Mutating a nanobody against an HK97 gp10 family phage protein

The target is a phage protein of the HK97 gp10 family, or possibly one domain of it. The site is a helical patch of leucines, tyrosines and basic residues, bordered by loops.

Target sequence: MSIVQIDSLADAINQELSLYSASVTKKTKSNVDKVSKEVDEEIKKHITFKQPTGKYVKAFRINNSYEGPFTKRKTWHVKSPYYRLTHLLEKGHALAGGGRTKAYPHIKYGEDLAKKRMEQLTKEAVQGD

Starting nanobody: QVQLVESGGGSVQAGGSLRLSCAASGSISSILAMGWFRQAPGKEREGVAALTRLIGLTYYADSVKGRFTVSLDNAKNTVYLQMNSLKPEDTALYYCAALVDTSDDPDTPKYLLYWGQGTQVTVSA

Co-folded model of the target and the binder:
Amino acid sequence: MSIVQIDSLADAINQELSLYSASVTKKTKSNVDKVSKEVDEEIKKHITFKQPTGKYVKAFRINNSYEGPFTKRKTWHVKSPYYRLTHLLEKGHALAGGGRTKAYPHIKYGEDLAKKRMEQLTKEAVQGD
Amino acid sequence: QVQLVESGGGSVQAGGSLRLSCAASGSISSILAMGWFRQAPGKEREGVAALTRLIGLTYYADSVKGRFTVSLDNAKNTVYLQMNSLKPEDTALYYCAALVDTSDDPDTPKYLLYWGQGTQVTVSA
């Protein structure tokens, strides 16, 4: 919940695509880069809580987490120490005794976008061959 | 461990003001949020105001918005509750609380609340 993975689709699907075209593999990897930026923007759009200093948003990072012959993965995350806030902000606190921190879902929207956009763009890459 | 020491409670006439203080000591770097809760006789404890330490996001119960202000002095590790326009229904035992994440795993936080002993606020009609 505190991170978003942007993957080229499941390994079996990516292997099938690679058997048909190196061009599709290249397009799919490029789409991982594109969608990772879209995820960052989508999460920022869904921040509804005030940030007096902007330190939380300034802590957003995108890392290259894996690249193989047929697959690529990027990871969106919040750097230390602000990553400890992500679950608190997203869900509120899990141990409410009295009074609660309000939940501010934002990361979920990036996760949903990543899944939808990668599926769409991979289908487009296959169809364009 | 976190220790919390409250001060500033007392008796005041309706319309008056009080400022509560809560000094934190111990493992203060692990504190994510600090806040104030209250419990009137025969009622459940309720949240009054809270502040996230790293980014300063504040929360207020609807019953106190516009009258109470929570703030933090990072140099003194002290959270304050400024209570203005006090009403008899604000009479309660006020507790300072600190929310700590004890987990090393960013995906599975483990929250604990540390509590002060409380300070009495009494508002006369």

All structures and binding outcomes here come from prediction, and none has been measured. Residues are numbered sequentially along each chain, not by an antibody scheme. Every mutation is in the nanobody, and each mutant is built on the current lead, which at first is the starting design.

1. In the nanobody, L57 of CDR2 rests on target F49, while in CDR3 D104 grazes target R84 and P109 lies against target H87. What happens to binding in the L57Y+D104Y+P109L mutant? Prediction: It likely drops sharply. No reliable binding pose emerges, so there are no new contacts to show which mutation is responsible.

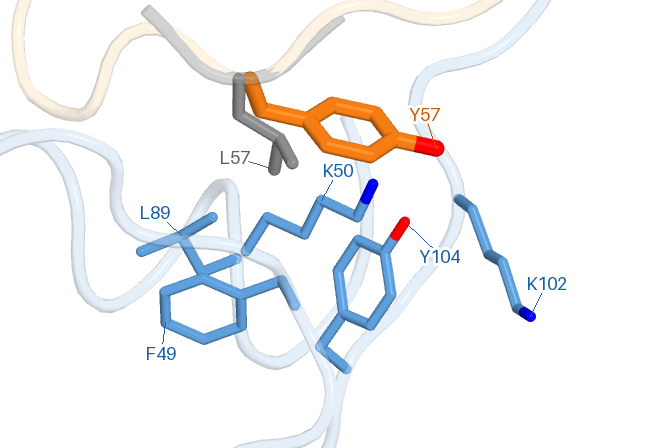
L57Y is overlaid on the lead's pose near target F49, K50 and Y104, with the old side chain gray, the new one orange and target residues blue. Here and below, any dashes link polar atoms that lie close in one sampled model; the discussion ignores those that don't recur across predictions.

2. Within CDR3, L99 contacts target L88 and H93, the backbone of S103 hydrogen-bonds to target R84, and P109 meets target H87. Is L99V+S103Q+P109G an upgrade over the current lead? Prediction: No, it is a large downgrade in computed binding. The nanobody's placement becomes uncertain. Shortening a hydrophobic side chain while trading rigid proline for flexible glycine may loosen the loop, though the effects cannot be separated.

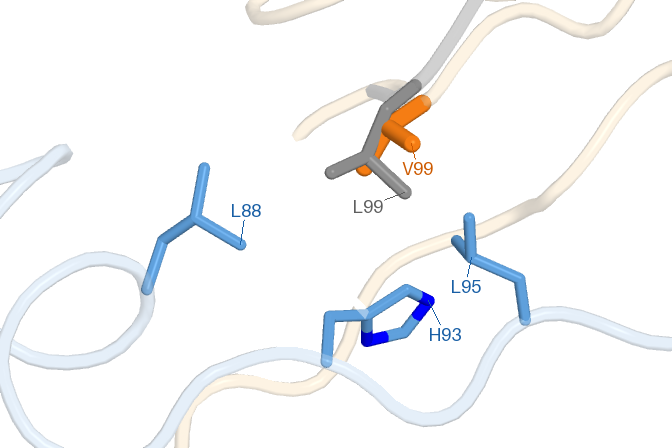
L99V is shown with target L88, H93 and L95.

3. L54 in CDR2 nestles among target P81, Y82 and L85. In CDR3, L99 touches target L88 and H93, and D107 hydrogen-bonds to target S2. Would we regret ordering L54Y+L99F+D107N? Prediction: Probably; binding is expected to get much worse. The complex has no dependable arrangement, perhaps because aromatic rings crowd spaces that suit leucine.

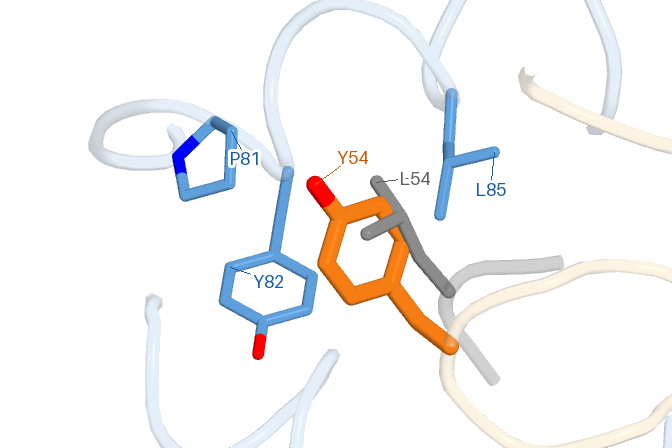
L54Y is overlaid on the lead's pose beside target P81, Y82 and L85.

4. S103 in CDR3 reaches target R84 through a backbone hydrogen bond. What is the likely effect of S103I? Prediction: Likely a large loss in binding. No convincing pose remains. Isoleucine offers the same backbone groups, so the contact alone does not explain this; the loop may need a small residue here to hold its shape.

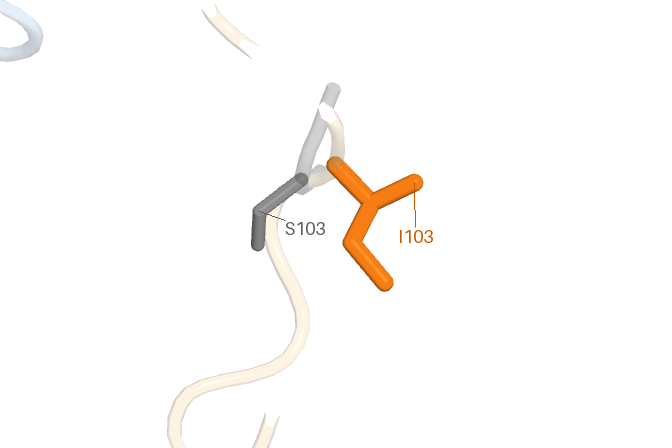
S103I is overlaid on the lead's pose, with no target residue near enough to draw.

5. L32 in CDR1 leans on target R84. What happens to binding with L32K? Prediction: It likely falls steeply. The nanobody can no longer be placed with confidence. Leucine can lie along the hydrocarbon stem of an arginine, whereas lysine brings a like charge close to it, so repulsion is a plausible cause.

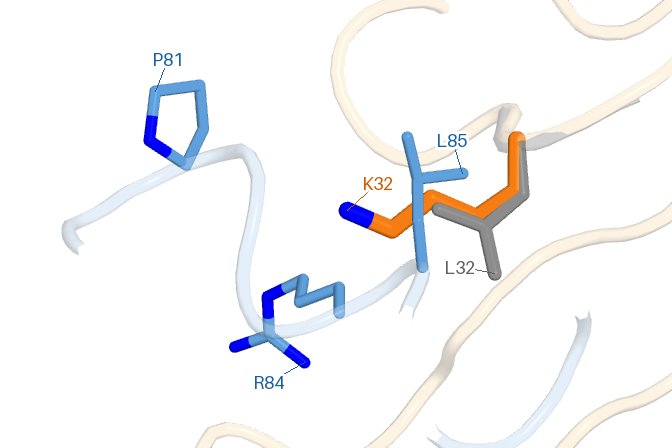
L32K is set on the lead's pose near target P81, R84 and L85.

6. In CDR3, D104 only brushes target R84, P109 sits against target H87, and L112 has no lasting contact. Is D104R+P109V+L112F an upgrade? Prediction: No, modelled binding is far worse. No trustworthy pose is found. A positive charge near target R84 and the loss of proline's stiffness are both possible causes.

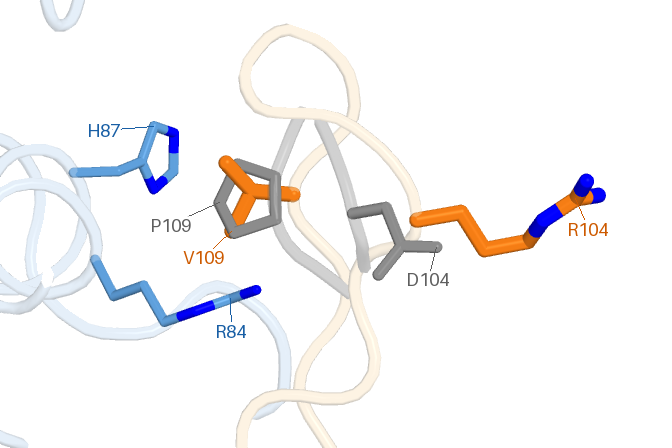
P109V and D104R are overlaid on the lead's pose with target R84 and H87.

7. L54 in CDR2 contacts target P81, Y82 and L85, while D104 and L113 in CDR3 just reach target R84 and L95, respectively. Is L54N+D104E+L113I an order we would regret? Prediction: Probably; predicted binding gets much worse. The pose is unresolved. Polar asparagine in a hydrophobic patch is the natural suspect, as the other mutations are conservative, but it is not tested alone.

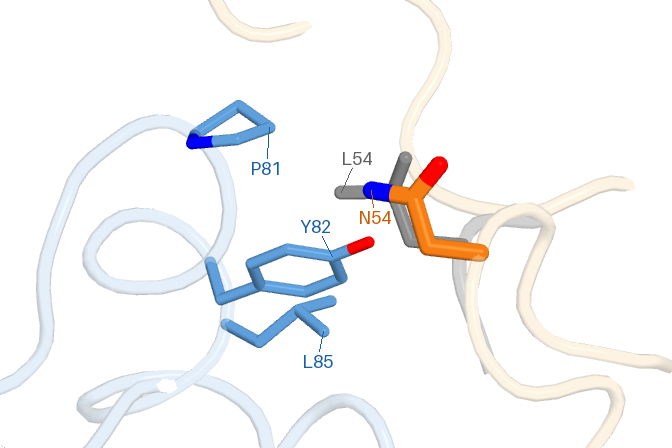
L54N is set on the lead's pose among target P81, Y82 and L85.

8. Neither T52 nor Y59 in CDR2 holds a steady contact, and L113 in CDR3 skims target L95. What is the likely effect of T52F+Y59E+L113I? Prediction: Likely a gain in binding, and this mutant becomes the current lead. F52 settles against target L88 and L89, E59 touches and hydrogen-bonds to target Y104, and I113 presses on target L95. Elsewhere, nanobody L32 reaches target L85, while D101 and Y111 add contacts with target R84. Covering exposed leucines and pairing a carboxylate with a tyrosine probably help, though the credit belongs to the set.

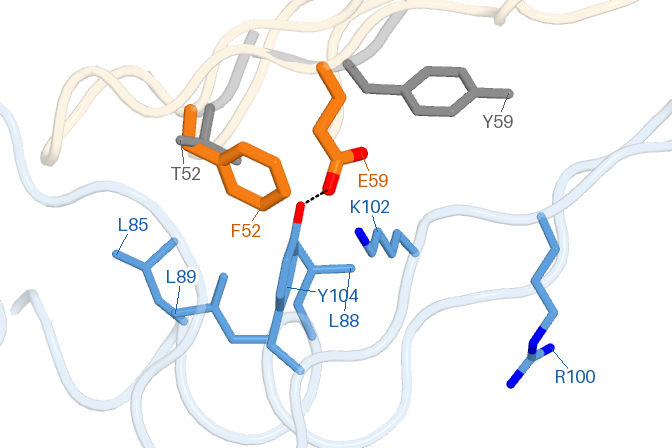
Y59E and T52F are shown with target L85, L88, L89 and Y104.

9. A33 in CDR1 makes no consistent contact with the target. What happens to binding in the A33V mutant? Prediction: It likely goes up, and A33V joins the current lead. V33 only grazes target L88, and the contacts that nanobody D101 and Y111 have just gained with target R84 disappear. The contacts hardly explain the gain; valine may fill space or steady the neighbouring loops.

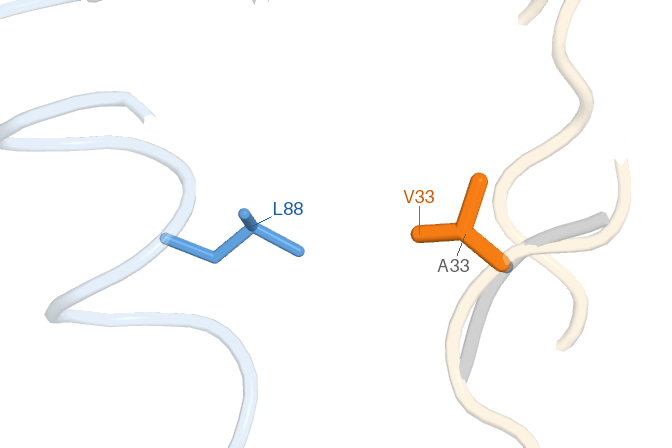
A33V is shown beside target L88.

10. In CDR2, F52 covers target L88 and L89, and L57 rests on target F49 and K50. I55 touches target Y56, Y82 and L85, and its backbone hydrogen-bonds to target T53. Is F52K+I55F+L57F an upgrade over the current lead? Prediction: No, it is expected to be a severe downgrade. No credible pose results. Burying lysine against leucines would be costly, and the added rings may crowd the loop.

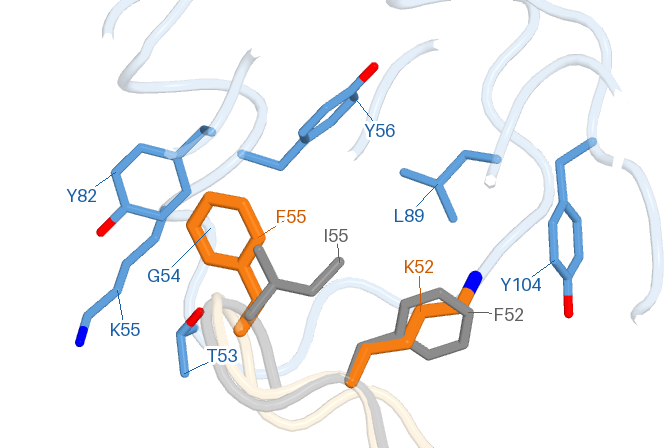
I55F and F52K are overlaid on the lead's pose near target T53, Y56, Y82 and L89.

11. E59 in CDR2 hydrogen-bonds to target Y104. In CDR3, the S103 backbone bonds to target R84, and P109 contacts target H87. Would we regret ordering E59V+S103E+P109N? Prediction: Probably; computed binding is much weaker. V59 scarcely reaches target Y104 and E103 has no steady partner, though N109 still meets target H87. Nanobody D101 and P106 also lose backbone hydrogen bonds to the target. Valine cannot replace glutamate's hydrogen bond, and CDR3 appears to be disturbed as well.

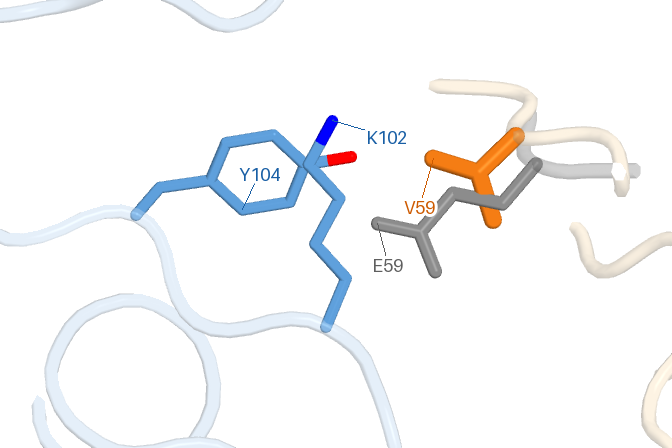
E59V is shown with target K102 and Y104.

12. L54 in CDR2 fits against target P81, Y82 and L85. In CDR3, P106 touches target Y83 and bonds through its backbone to target S2, while P109 lies on target H87. What is the likely effect of L54F+P106V+P109V? Prediction: Likely a large loss in binding. F54 keeps only target Y82, V106 moves to target M1, and V109 stays on target H87. Nanobody L57 gains target Y104, but I55, D101 and S103 lose their backbone hydrogen bonds to the target. The ring may fit poorly, and removing the prolines may relax CDR3.

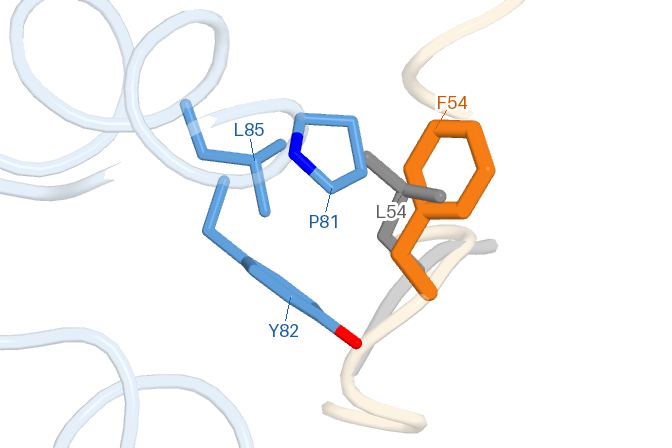
L54F is shown with target P81, Y82 and L85.

13. T102 in CDR3 has no regular partner on the target. What happens to binding with T102I? Prediction: It likely stays put, and the current lead is kept. I102 finds no partner either. Nanobody L32 gains target L88, while D101 and P106 lose backbone hydrogen bonds to the target. The side chain presumably lies clear of the interface.

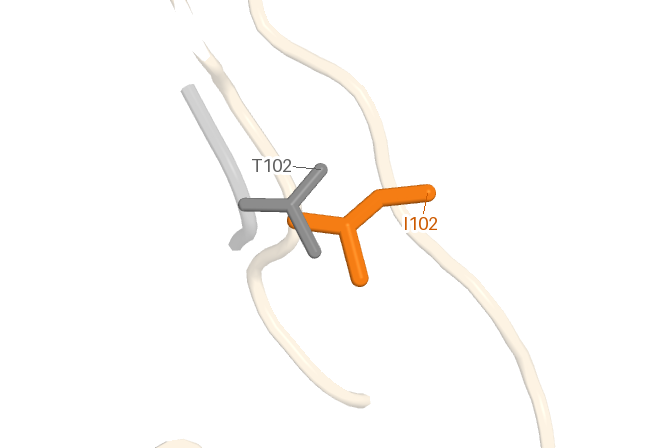
T102I is shown with no target residue close enough to draw.

14. L32 in CDR1 contacts target R84 and L85, and I55 in CDR2 meets target T53, Y56, Y82 and L85. Y111 in CDR3 lies against target L88 and H93, hydrogen-bonding to that leucine's backbone. Is L32Q+I55R+Y111V an upgrade? Prediction: No, it is a major downgrade in predicted binding. The complex has no well-defined pose. Polar or charged groups beside target L85, together with the loss of an aromatic ring, plausibly undermine packing across the CDRs.

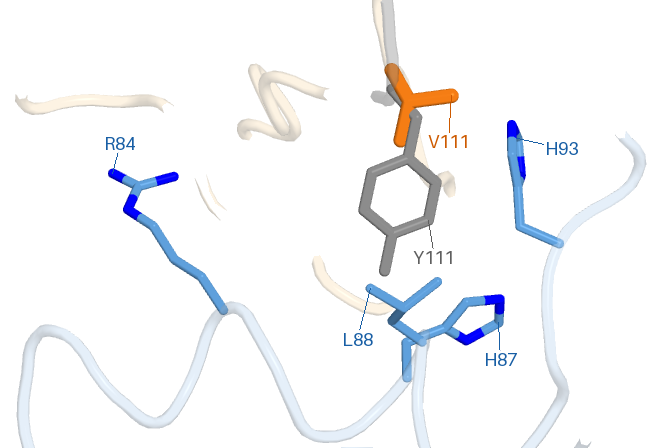
Y111V is set on the lead's pose near target R84, H87, L88 and H93.

15. G56 in CDR2 brushes target P52. In CDR3, T102 has no steady contact and D107 hydrogen-bonds to target S2. Would we regret ordering G56Y+T102I+D107Y? Prediction: No, it improves modelled binding and becomes the current lead. Y107 rests on target I3, the nanobody's new Y56 only skims target P52 and T53, and I102 remains unengaged. The pose shifts: nanobody L32 gains target L88, V33 gains target L95, and framework G47 forms a backbone-to-backbone hydrogen bond with target G98. In exchange, nanobody I55 releases target T53 and Y56, and D101 loses its backbone bond to target R84. Since T102I alone is neutral, one or both tyrosines probably drive the gain, perhaps by reseating the nanobody.

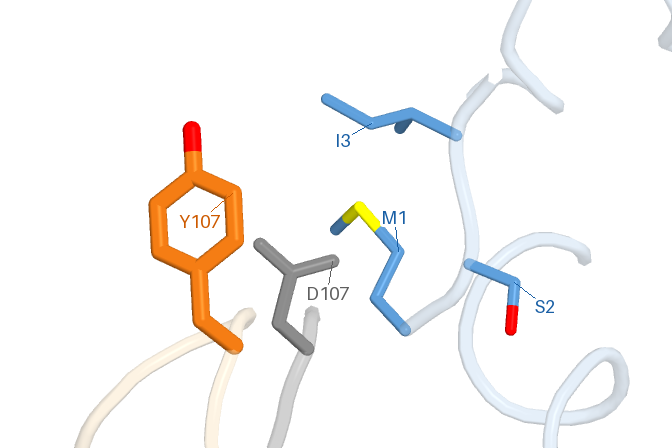
D107Y is shown with target M1, S2 and I3.

16. F52 in CDR2 now contacts target L88, L89 and H93. In CDR3, A98 grazes target L95, and Y111 lies against target H87 and L88. What is the likely effect of F52M+A98F+Y111M? Prediction: Likely a large loss in binding. M52 meets target L85 and L89, M111 meets target H93, and F98 has no stable contact. Nanobody R45, L99 and W115 pick up target G97, H93 and A96, respectively, but L32 loses target L85, V33 loses target L95, and G47 loses its bond to target G98. Flexible methionines may fail to hold the position that flat rings support.

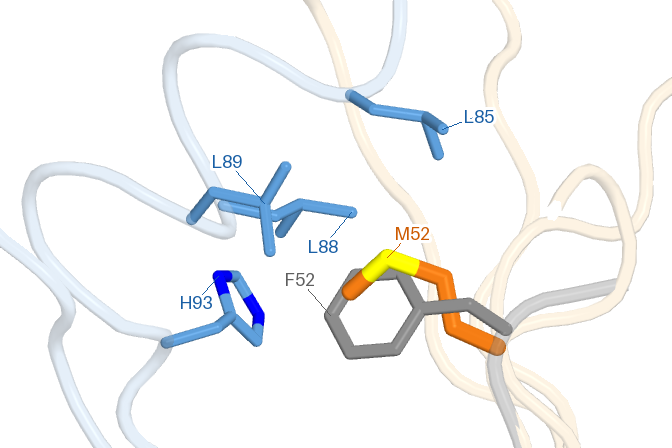
F52M is shown with target L85, L88, L89 and H93.

The best design overall is mutant 15, which carries A33V+T52F+G56Y+Y59E+T102I+D107Y+L113I. It is predicted to bind far better than the starting nanobody, with a confidently modelled interface.

Final sequence: QVQLVESGGGSVQAGGSLRLSCAASGSISSILVMGWFRQAPGKEREGVAALFRLIYLTEYADSVKGRFTVSLDNAKNTVYLQMNSLKPEDTALYYCAALVDISDDPYTPKYLIYWGQGTQVTVSA

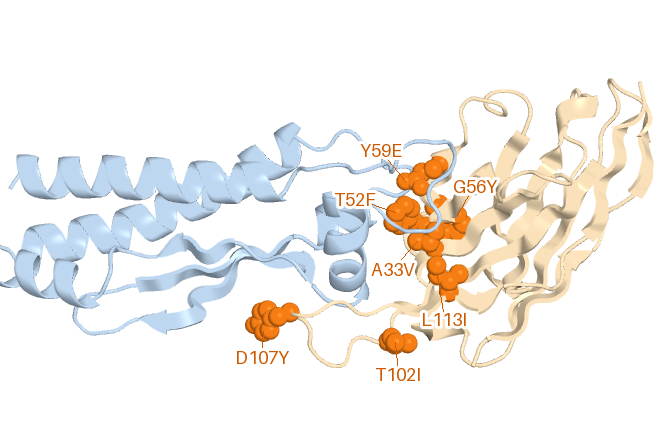
The final complex is shown with the target pale blue, the nanobody pale orange, and side chains that differ from the start as orange spheres.

What, then, does this target want? The predictions favor hydrophobic cover for its leucines. Nanobody L32, L54 and I55 gather around target L85, while the rings of F52 and Y111 flank target L88. Target L95 is enclosed by nanobody V33, F37, A50, A97, L99 and I113, so the framework takes part too, and Y107 extends the surface to target I3. Acidic side chains suit positions with a specific partner: nanobody D101 forms a salt bridge with target R84, and E59 hydrogen-bonds to target H93 and Y104.

The clearest things to avoid in the nanobody are lysine at 32 and isoleucine at 103, each predicted to be very damaging alone. More tentatively, because these mutations come in groups, the predictions favor keeping leucine at 54, 57 and 99, proline at 109 and aromatic rings at 52 and 111, and keeping positive charge out of the hydrophobic contacts at 52 and 55.